# Nanobody designs against a Paenibacillus immunity protein

The target is the self-protective colicin-like immunity protein from Paenibacillus: MDWNFDTPENIQEFIVHLVNELEGIGETDLLRELKDWRDTFFTTSTEYFGELLVITKQLLNNKPKLSRTDIKNLKRLMLTLEDVLRG

The starting nanobody, numbered sequentially like the target: QVQLQESGGGLVQAGGSLRLSCAASGSISNILAMGWYRQAPGKQRELLASILADGSTKYADSVKDRFTISRDNAKNTVYLQINSLKPEDTAVYYCNSLNFNLRSPGYDYWGQGTQVTVSS

The two are predicted to dock like this:
């Protein structure tokens, strides 16, 4: 599925998708970090997206057994988050 | 840009309830989360509750038994129901939105605040 990151809802839906995929492949450490990010009570948008960018880079660096489509969408998410955070 | 307008504050007796409203207008499709804060005189602003774009909610431990955040998407309005009010809940209550915009930096927006005063 090609994901569109033009809205906060689409980002949040993609993260739900990633949680399900990581559970399915047995990834535990990055899954826990992503779930903790979802449960965190962020007070600024910069912190929300900054923490998500860190996790996105970790997923891309550790290369769990995610599909080619999920890796492609993770790269697109990383670029979107970098653009938002640069200002 | 996003504009936020709070309403629903006022004077209430201890044990009473109020429903605060926060109407959002402008570029509301970019809202990541809306939240309620309060600030009592001489105190720091504290985060009470938030509702995310996907509808999930979060609460500060100090209020989670008494406060409920909700949203009416048709009216682009977020509510804070505040029950079992105590004099220590007296404060200005602020609505905010966490936002991002792919064409400019993400901004957090604030309303002007609405006063809640709880008499003993």
């Amino acid at each position: 599925m090609d994901w569109n990151f033009d809205t906060p809802e689409n980002i949040q839906e993609f993260i739900v998708h990633l949680v399900n995929e990581l559970e399915g492949i047995g990834e535990t450490d990055l899954l826990r970090e992503l779930k903790d990010w979802r449960d965190t009570f962020f007070t600024t948008s910069t912190e929300y997206f900054g923490e998500l960018l860190v996790i996105t880079k970790q997923l891309l660096n550790n290369k769990p057994k995610l599909s080619r489509t999920d890796i492609k969408n993770l790269k697109r998410l990383m670029l979107t988050l970098e653009d938002v955070l640069r200002g | 840009q996003v504009q936020l307008q709070e309403s629903g504050g006022g004077l209430v007796q201890a044990g009473g309830s109020l429903r605060l409203s926060c109407a959002a207008s402008g570029s509301i499709s970019n809202i990541l989360a809306m939240g309620w804060y309060r600030q009592a005189p001489g105190k720091q602003r504290e985060l009470l509750a938030s509702i995310l774009a996907d509808g999930s909610t979060k609460y500060a431990d100090s209020v989670k038994d008494r406060f409920t955040i909700s949203r009416d998407n048709a009216k682009n309005t977020v509510y804070l129901q505040i029950n079992s009010l105590k004099p220590e809940d007296t404060a200005v209550y602020y609505c905010n939105s966490l936002n991002f915009n792919l064409r400019s930096p993400g901004y957090d927006y604030w309303g002007q605040g609405t006063q809640v005063t709880v008499s003993s």

All structures and binding effects described here are computed, not measured.

## 1. L32V and D108L

With L32V and D108L, computed binding goes down. In the parent sequence, CDR1 Leu32 rests against the target's Pro8, Tyr48 and Phe49, while CDR3 Asp108 hydrogen-bonds to target Ser45. Valine has less reach and leucine's side chain cannot hydrogen-bond, so either could be responsible. The design has no reliable pose and is dropped.

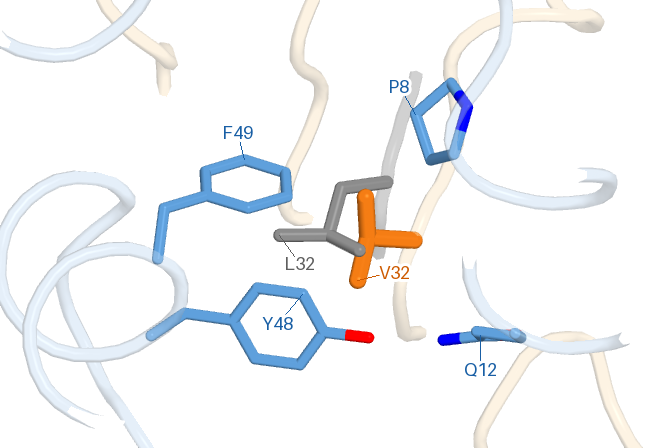
L32V beside target Pro8, Gln12, Tyr48 and Phe49, with the old side chain gray, the new one orange and target residues blue. In every panel, a dashed line is a polar contact in that particular model; the text counts only contacts that most of the models share.

## 2. L98Q and D108Q

The CDR3 replacements L98Q and D108Q give a poorer predicted binder. Glutamine puts a polar group where Leu98 meets the target's Thr43 and Thr44, and removes the charge from the binder's partner for target Ser45. No dependable complex emerges to distinguish these effects, and the parent sequence stands.

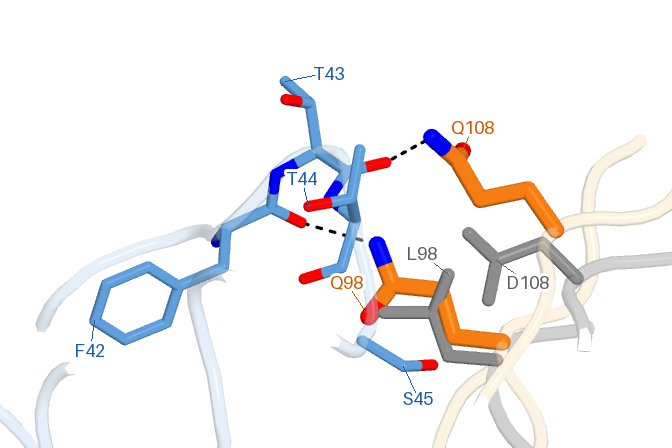
L98Q and D108Q with target Phe42, Thr43, Thr44 and Ser45.

## 3. F100M

F100M is predicted to be strongly advantageous. In CDR3, Phe100 lies against the target's Thr7, Pro8, Ile11, Phe49 and Val84. Methionine keeps these contacts and adds target Asp6, while the binder's Leu32 gains a backbone hydrogen bond to target Gln12. A flexible chain probably fits this largely hydrophobic patch better than a rigid ring. This design becomes the parent sequence.

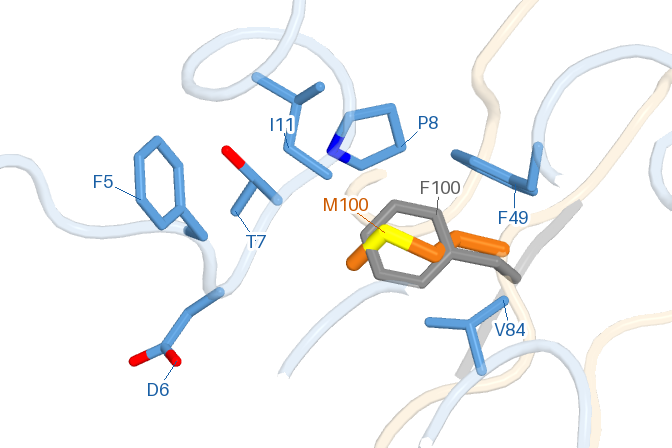
F100M among target Asp6, Thr7, Pro8, Ile11, Phe49 and Val84.

## 4. L102R and R103G

Computed binding goes up with L102R and R103G, both in CDR3. Leu102 only grazes the target, and Arg103 has no lasting contact. The new Arg102 forms salt bridges with target Asp6 and Asp83 and hydrogen-bonds to the backbone of target Phe5. Gly103 pairs its backbone with that of Asp83. Positive charge suits this acidic spot and glycine may help the loop approach it, but their contributions cannot be separated. Both are carried forward.

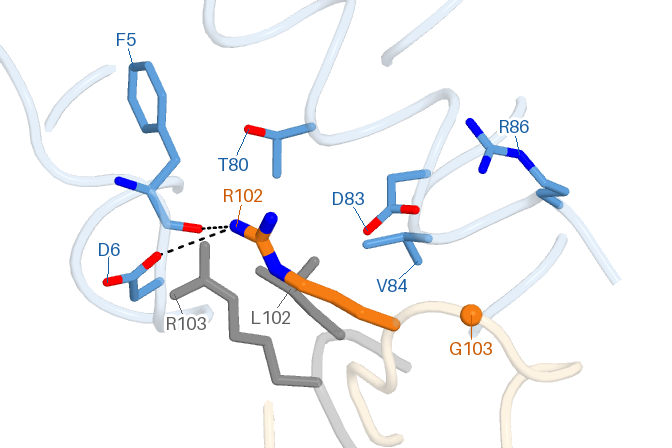
L102R and R103G near target Phe5, Asp6, Asp83 and Val84.

## 5. A53N and K58L

In CDR2, the pair A53N and K58L is computed to be unfavorable. Asn53 hydrogen-bonds to target Gln12, as Ala53 does through its backbone, but loses the contact with target Glu9. Leu58 still touches target Phe41, yet gives up lysine's contact with target Thr40 and its hydrogen bond to the target's Arg38 backbone. The bond from binder Leu32 to Gln12 also disappears. These losses may account for the decline, and neither replacement is kept.

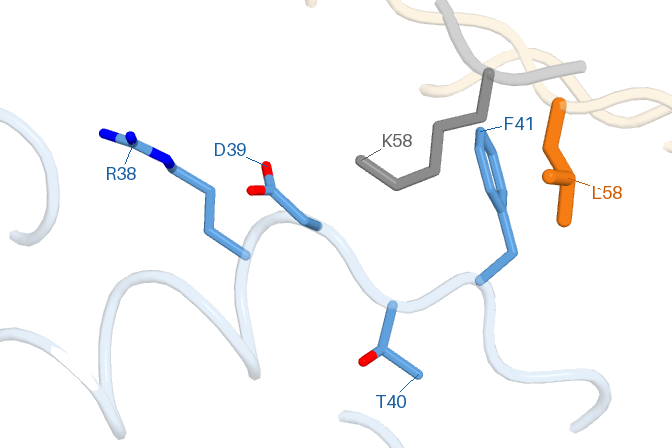
K58L beside target Arg38, Asp39, Thr40 and Phe41.

## 6. L32F and S56R

Combining L32F and S56R yields a better predicted binder. Phe32 covers the same target residues as leucine (Pro8, Ser45, Tyr48 and Phe49), offering a ring to an aromatic surface, though the backbone bond to target Gln12 is lost. In CDR2, Ser56 has no stable partner, whereas Arg56 forms a salt bridge with target Asp39 and hydrogen-bonds to the backbone of target Arg38, despite that residue's like charge. Either replacement could supply the gain, and both enter the parent sequence.

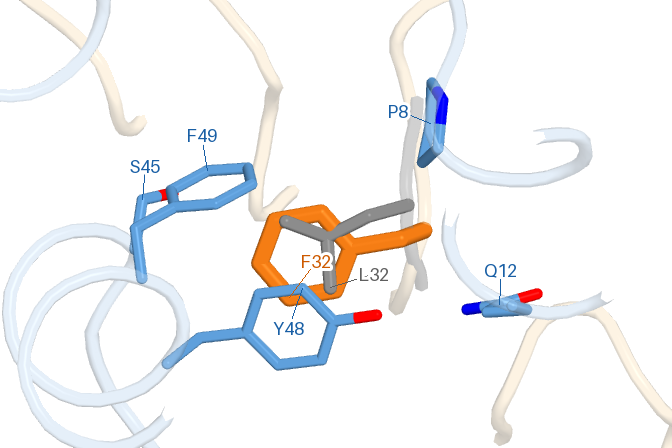
L32F with target Pro8, Gln12, Ser45, Tyr48 and Phe49.

## 7. N99P and P105G

Together, N99P and P105G in CDR3 are predicted to be severely damaging. Asn99 hydrogen-bonds through its backbone to target Ser45, while Pro105 has no consistent contact. Proline lacks an amide hydrogen and restricts the backbone, so it could disrupt the bond at 99, although glycine could also loosen the loop. The binder cannot be placed with confidence, and the pair is discarded.

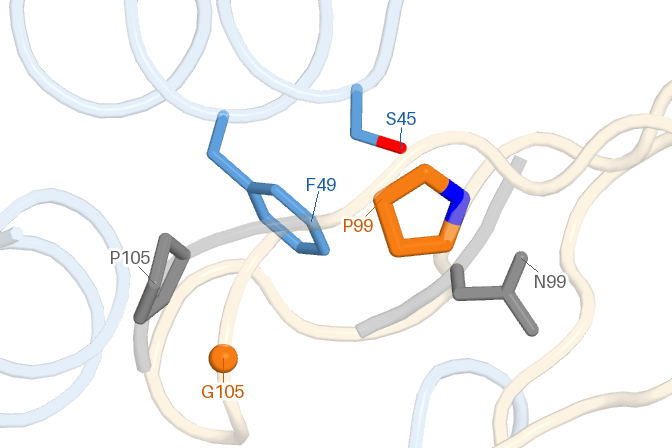
N99P and P105G laid onto the parent's pose, with target Ser45 and Phe49.

## 8. N101V and P105G

N101V with P105G is computed to be favorable. Val101, like the asparagine it replaces, only brushes target Val84. Gly105 makes new backbone hydrogen bonds to target Thr46 and Val84, and the binder's Arg102 and Gly103 firm up their contacts with target Asp83. The contacts suggest that glycine lets CDR3 settle closer, though valine may contribute. They also point to Pro99 as the likelier problem in design 7. Both replacements are retained.

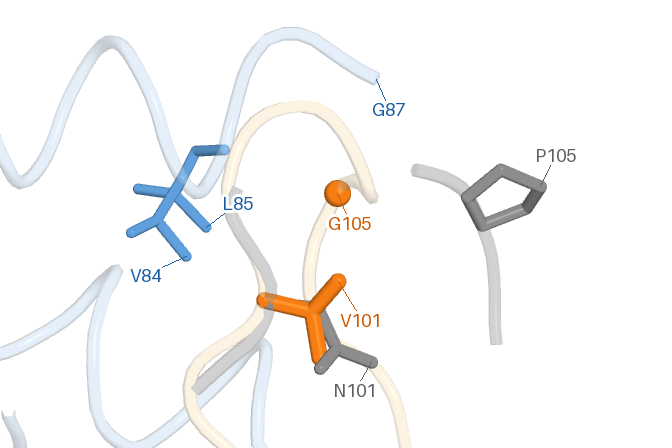
P105G and N101V near target Val84, Leu85 and Gly87, with the old binder laid onto the new pose.

## 9. L98F and Y107P

Computed binding falls sharply with the CDR3 replacements L98F and Y107P. A ring may crowd the place where Leu98 meets target Thr43 and Thr44, and proline may prevent the backbone hydrogen bond from Tyr107 to target Ser45. Without a trustworthy pose, both explanations remain tentative. The parent sequence is unchanged.

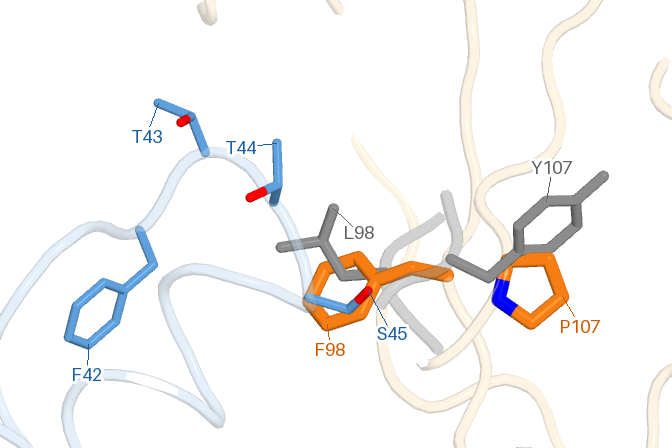
L98F and Y107P with target Phe42, Thr43, Thr44 and Ser45.

## 10. R56H and N96S

R56H and N96S make a much poorer predicted binder. His56 touches target Arg38 and hydrogen-bonds to target Asp39, but the salt bridge and the bond to the Arg38 backbone are gone, as might be expected of a shorter, mostly neutral side chain. In CDR3, Ser96 loses asparagine's faint contact with target Thr43. The binder's Met100 also leaves target Asp6 and Ile11, suggesting a wider shift. The design is set aside.

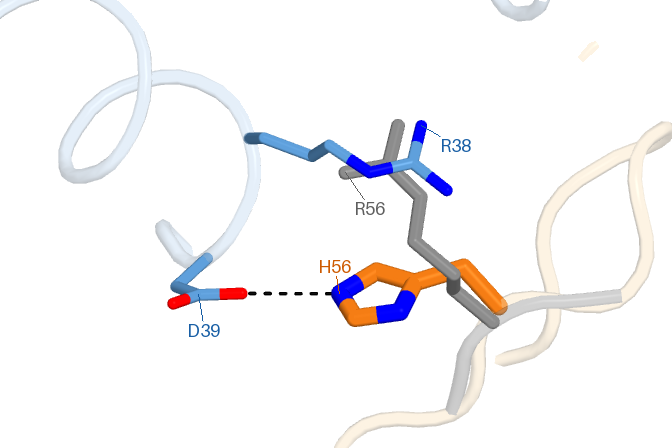
R56H beside target Arg38 and Asp39, with the old binder laid onto the new pose.

## 11. N99A

N99A alone is predicted to be damaging. Alanine preserves the backbone hydrogen bond to target Ser45, so the contacts do not explain the result. The asparagine side chain may help shape CDR3, and it stays.

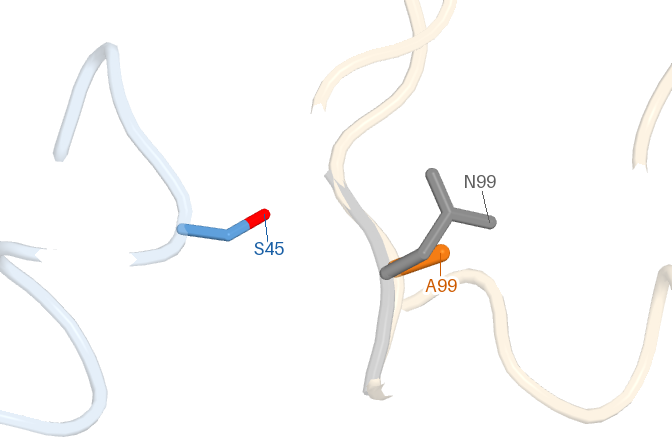
N99A next to target Ser45.

## 12. G105Q

With G105Q, computed binding goes down steeply. Gln105 loses glycine's backbone bonds to target Thr46 and Val84. Nearby, binder Arg102 loses its bond to target Phe5, and binder Gly103 its bond to target Asp83. Since neither proline nor glutamine holds a contact here, the loop probably needs glycine's small size or backbone freedom. Gly105 remains.

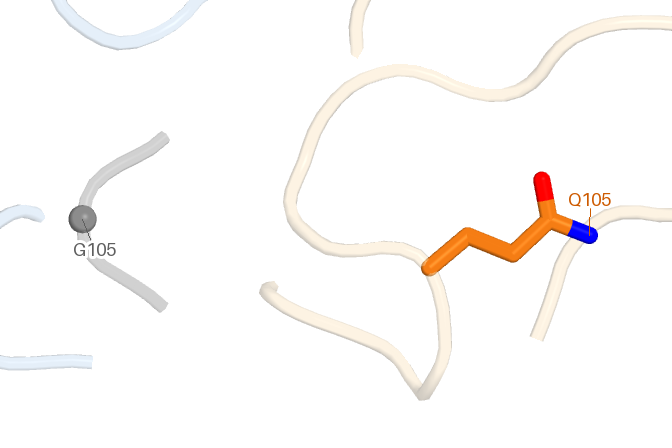
G105Q, with the old binder laid onto the new pose and no target residue close enough to draw.

## 13. R102N and Y107R

The combination of R102N and Y107R is computed to be highly unfavorable. Short, neutral Asn102 keeps none of arginine's contacts with target Phe5, Asp6 and Asp83, and binder Ser104 loses its backbone bond to target Val84. Arg107 retains the backbone bond to target Ser45, which makes position 102 the likelier cause. Neither replacement is adopted.

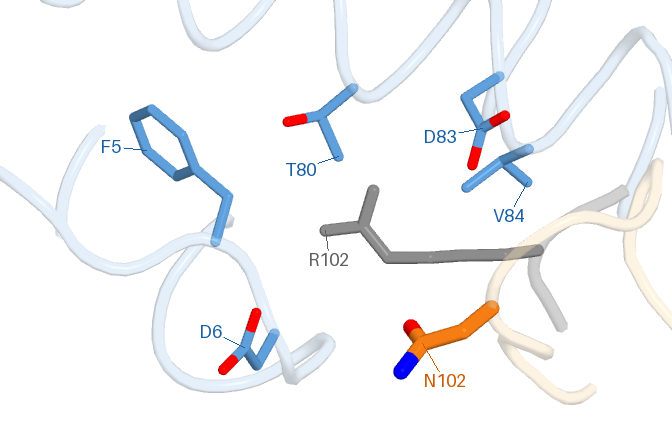
R102N near target Phe5, Asp6, Thr80, Asp83 and Val84.

## 14. F32N and L52D

F32N and L52D produce a far poorer predicted binder. Asparagine replaces the ring that lies against target Pro8, Tyr48 and Phe49, and aspartate puts a charge where CDR2 Leu52 meets target Phe41. Both plausibly sacrifice hydrophobic packing, but no convincing pose is available to check this. The parent sequence is kept.

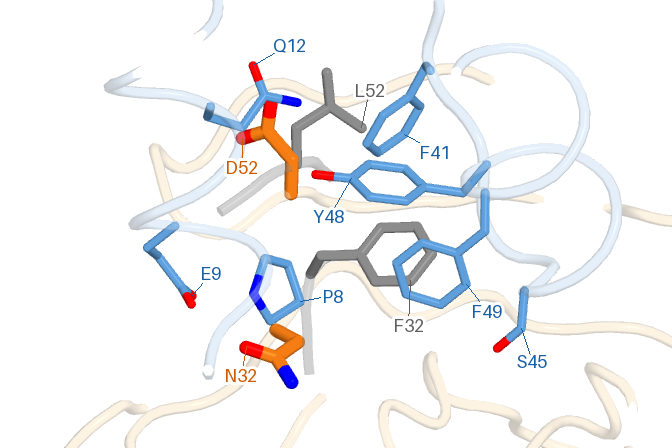
F32N and L52D with target Pro8, Phe41, Tyr48 and Phe49.

## 15. K58G and N96F

Predicted binding suffers heavily with K58G and N96F. Gly58 scarcely reaches target Phe41, which lysine's long chain lies against, and Phe96 finds no steady partner in place of target Thr43. In CDR3, Asn99, Met100 and Arg102 lose contacts with target Ser45, Asp6 and Phe5, respectively. Lost packing at 58 or added bulk at 96 could be unsettling the loop. The design goes no further.

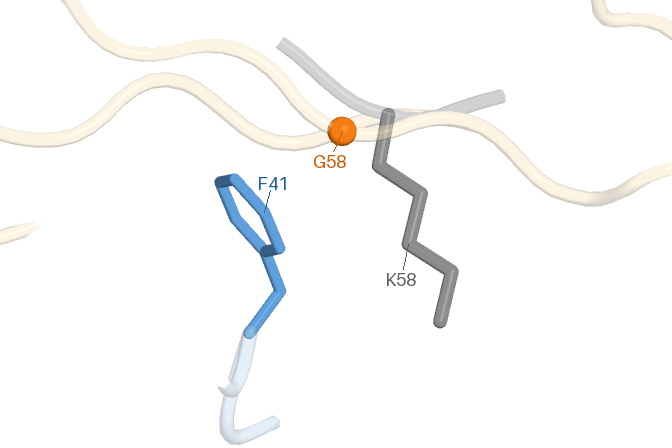
K58G beside target Phe41.

## 16. L52I and R102H

The design carrying L52I and R102H is a markedly poorer predicted binder. Ile52 meets target Phe41 as leucine does. His102 merely touches target Asp6, without the salt bridges or the bond to target Phe5. As with asparagine, the loss of length and charge at 102 is the probable cause, though isoleucine is not tested alone. Leu52 and Arg102 stay.

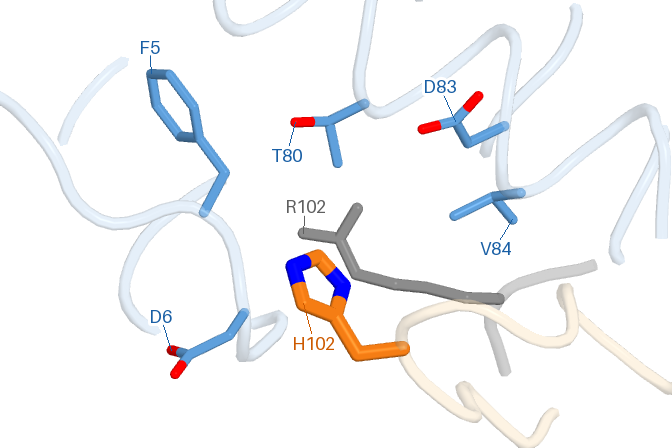
R102H near target Phe5, Asp6, Thr80, Asp83 and Val84.

## 17. S50P

S50P is predicted to be tolerated, with essentially no change. At this CDR2 position, proline rests against target Phe41 as serine does, so the hydroxyl seems dispensable. Binder Arg56 also picks up a contact with Phe41, to no evident benefit, and Ser50 is retained.

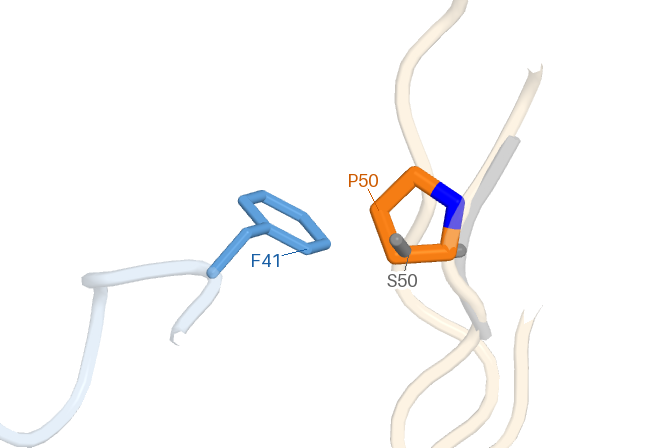
S50P beside target Phe41.

## What the predictions favor

Design 8 is the best overall, with a confidently modelled interface and far better predicted binding than the start. It carries L32F, S56R, F100M, N101V, L102R, R103G and P105G.

Its sequence: QVQLQESGGGLVQAGGSLRLSCAASGSISNIFAMGWYRQAPGKQRELLASILADGRTKYADSVKDRFTISRDNAKNTVYLQINSLKPEDTAVYYCNSLNMVRGSGGYDYWGQGTQVTVSS

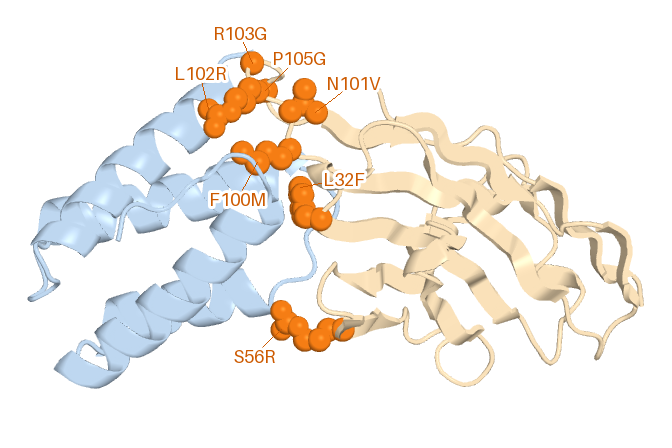
The final complex, with the target pale blue, the binder pale orange and side chains that differ from the start as orange spheres.

The predictions favor hydrophobic cover for the target's Pro8, Ile11, Tyr48, Phe49 and Val84, supplied by flexible Met100 and aromatic Phe32 on the binder. They favor long, positive side chains at the acidic sites: Arg102 for target Asp6 and Asp83, and Arg56 for target Asp39. Binder Leu52 and Lys58 cover target Phe41, and Leu98 meets target Thr43 and Thr44.

CDR3 also binds through its backbone. Gly103, Ser104 and Gly105 bond to target Asp83, Val84 and Thr46, while Asn99, Tyr107 and Asp108 converge on target Ser45. Single replacements support methionine at 100, asparagine at 99 and glycine at 105, and show some latitude at 50.

The other preferences rest on paired replacements and are less certain. They argue against proline at binder positions 99 and 107, shorter or neutral residues at 56 and 102, polar residues at 32, 52 and 98, and removing Lys58 or Asp108.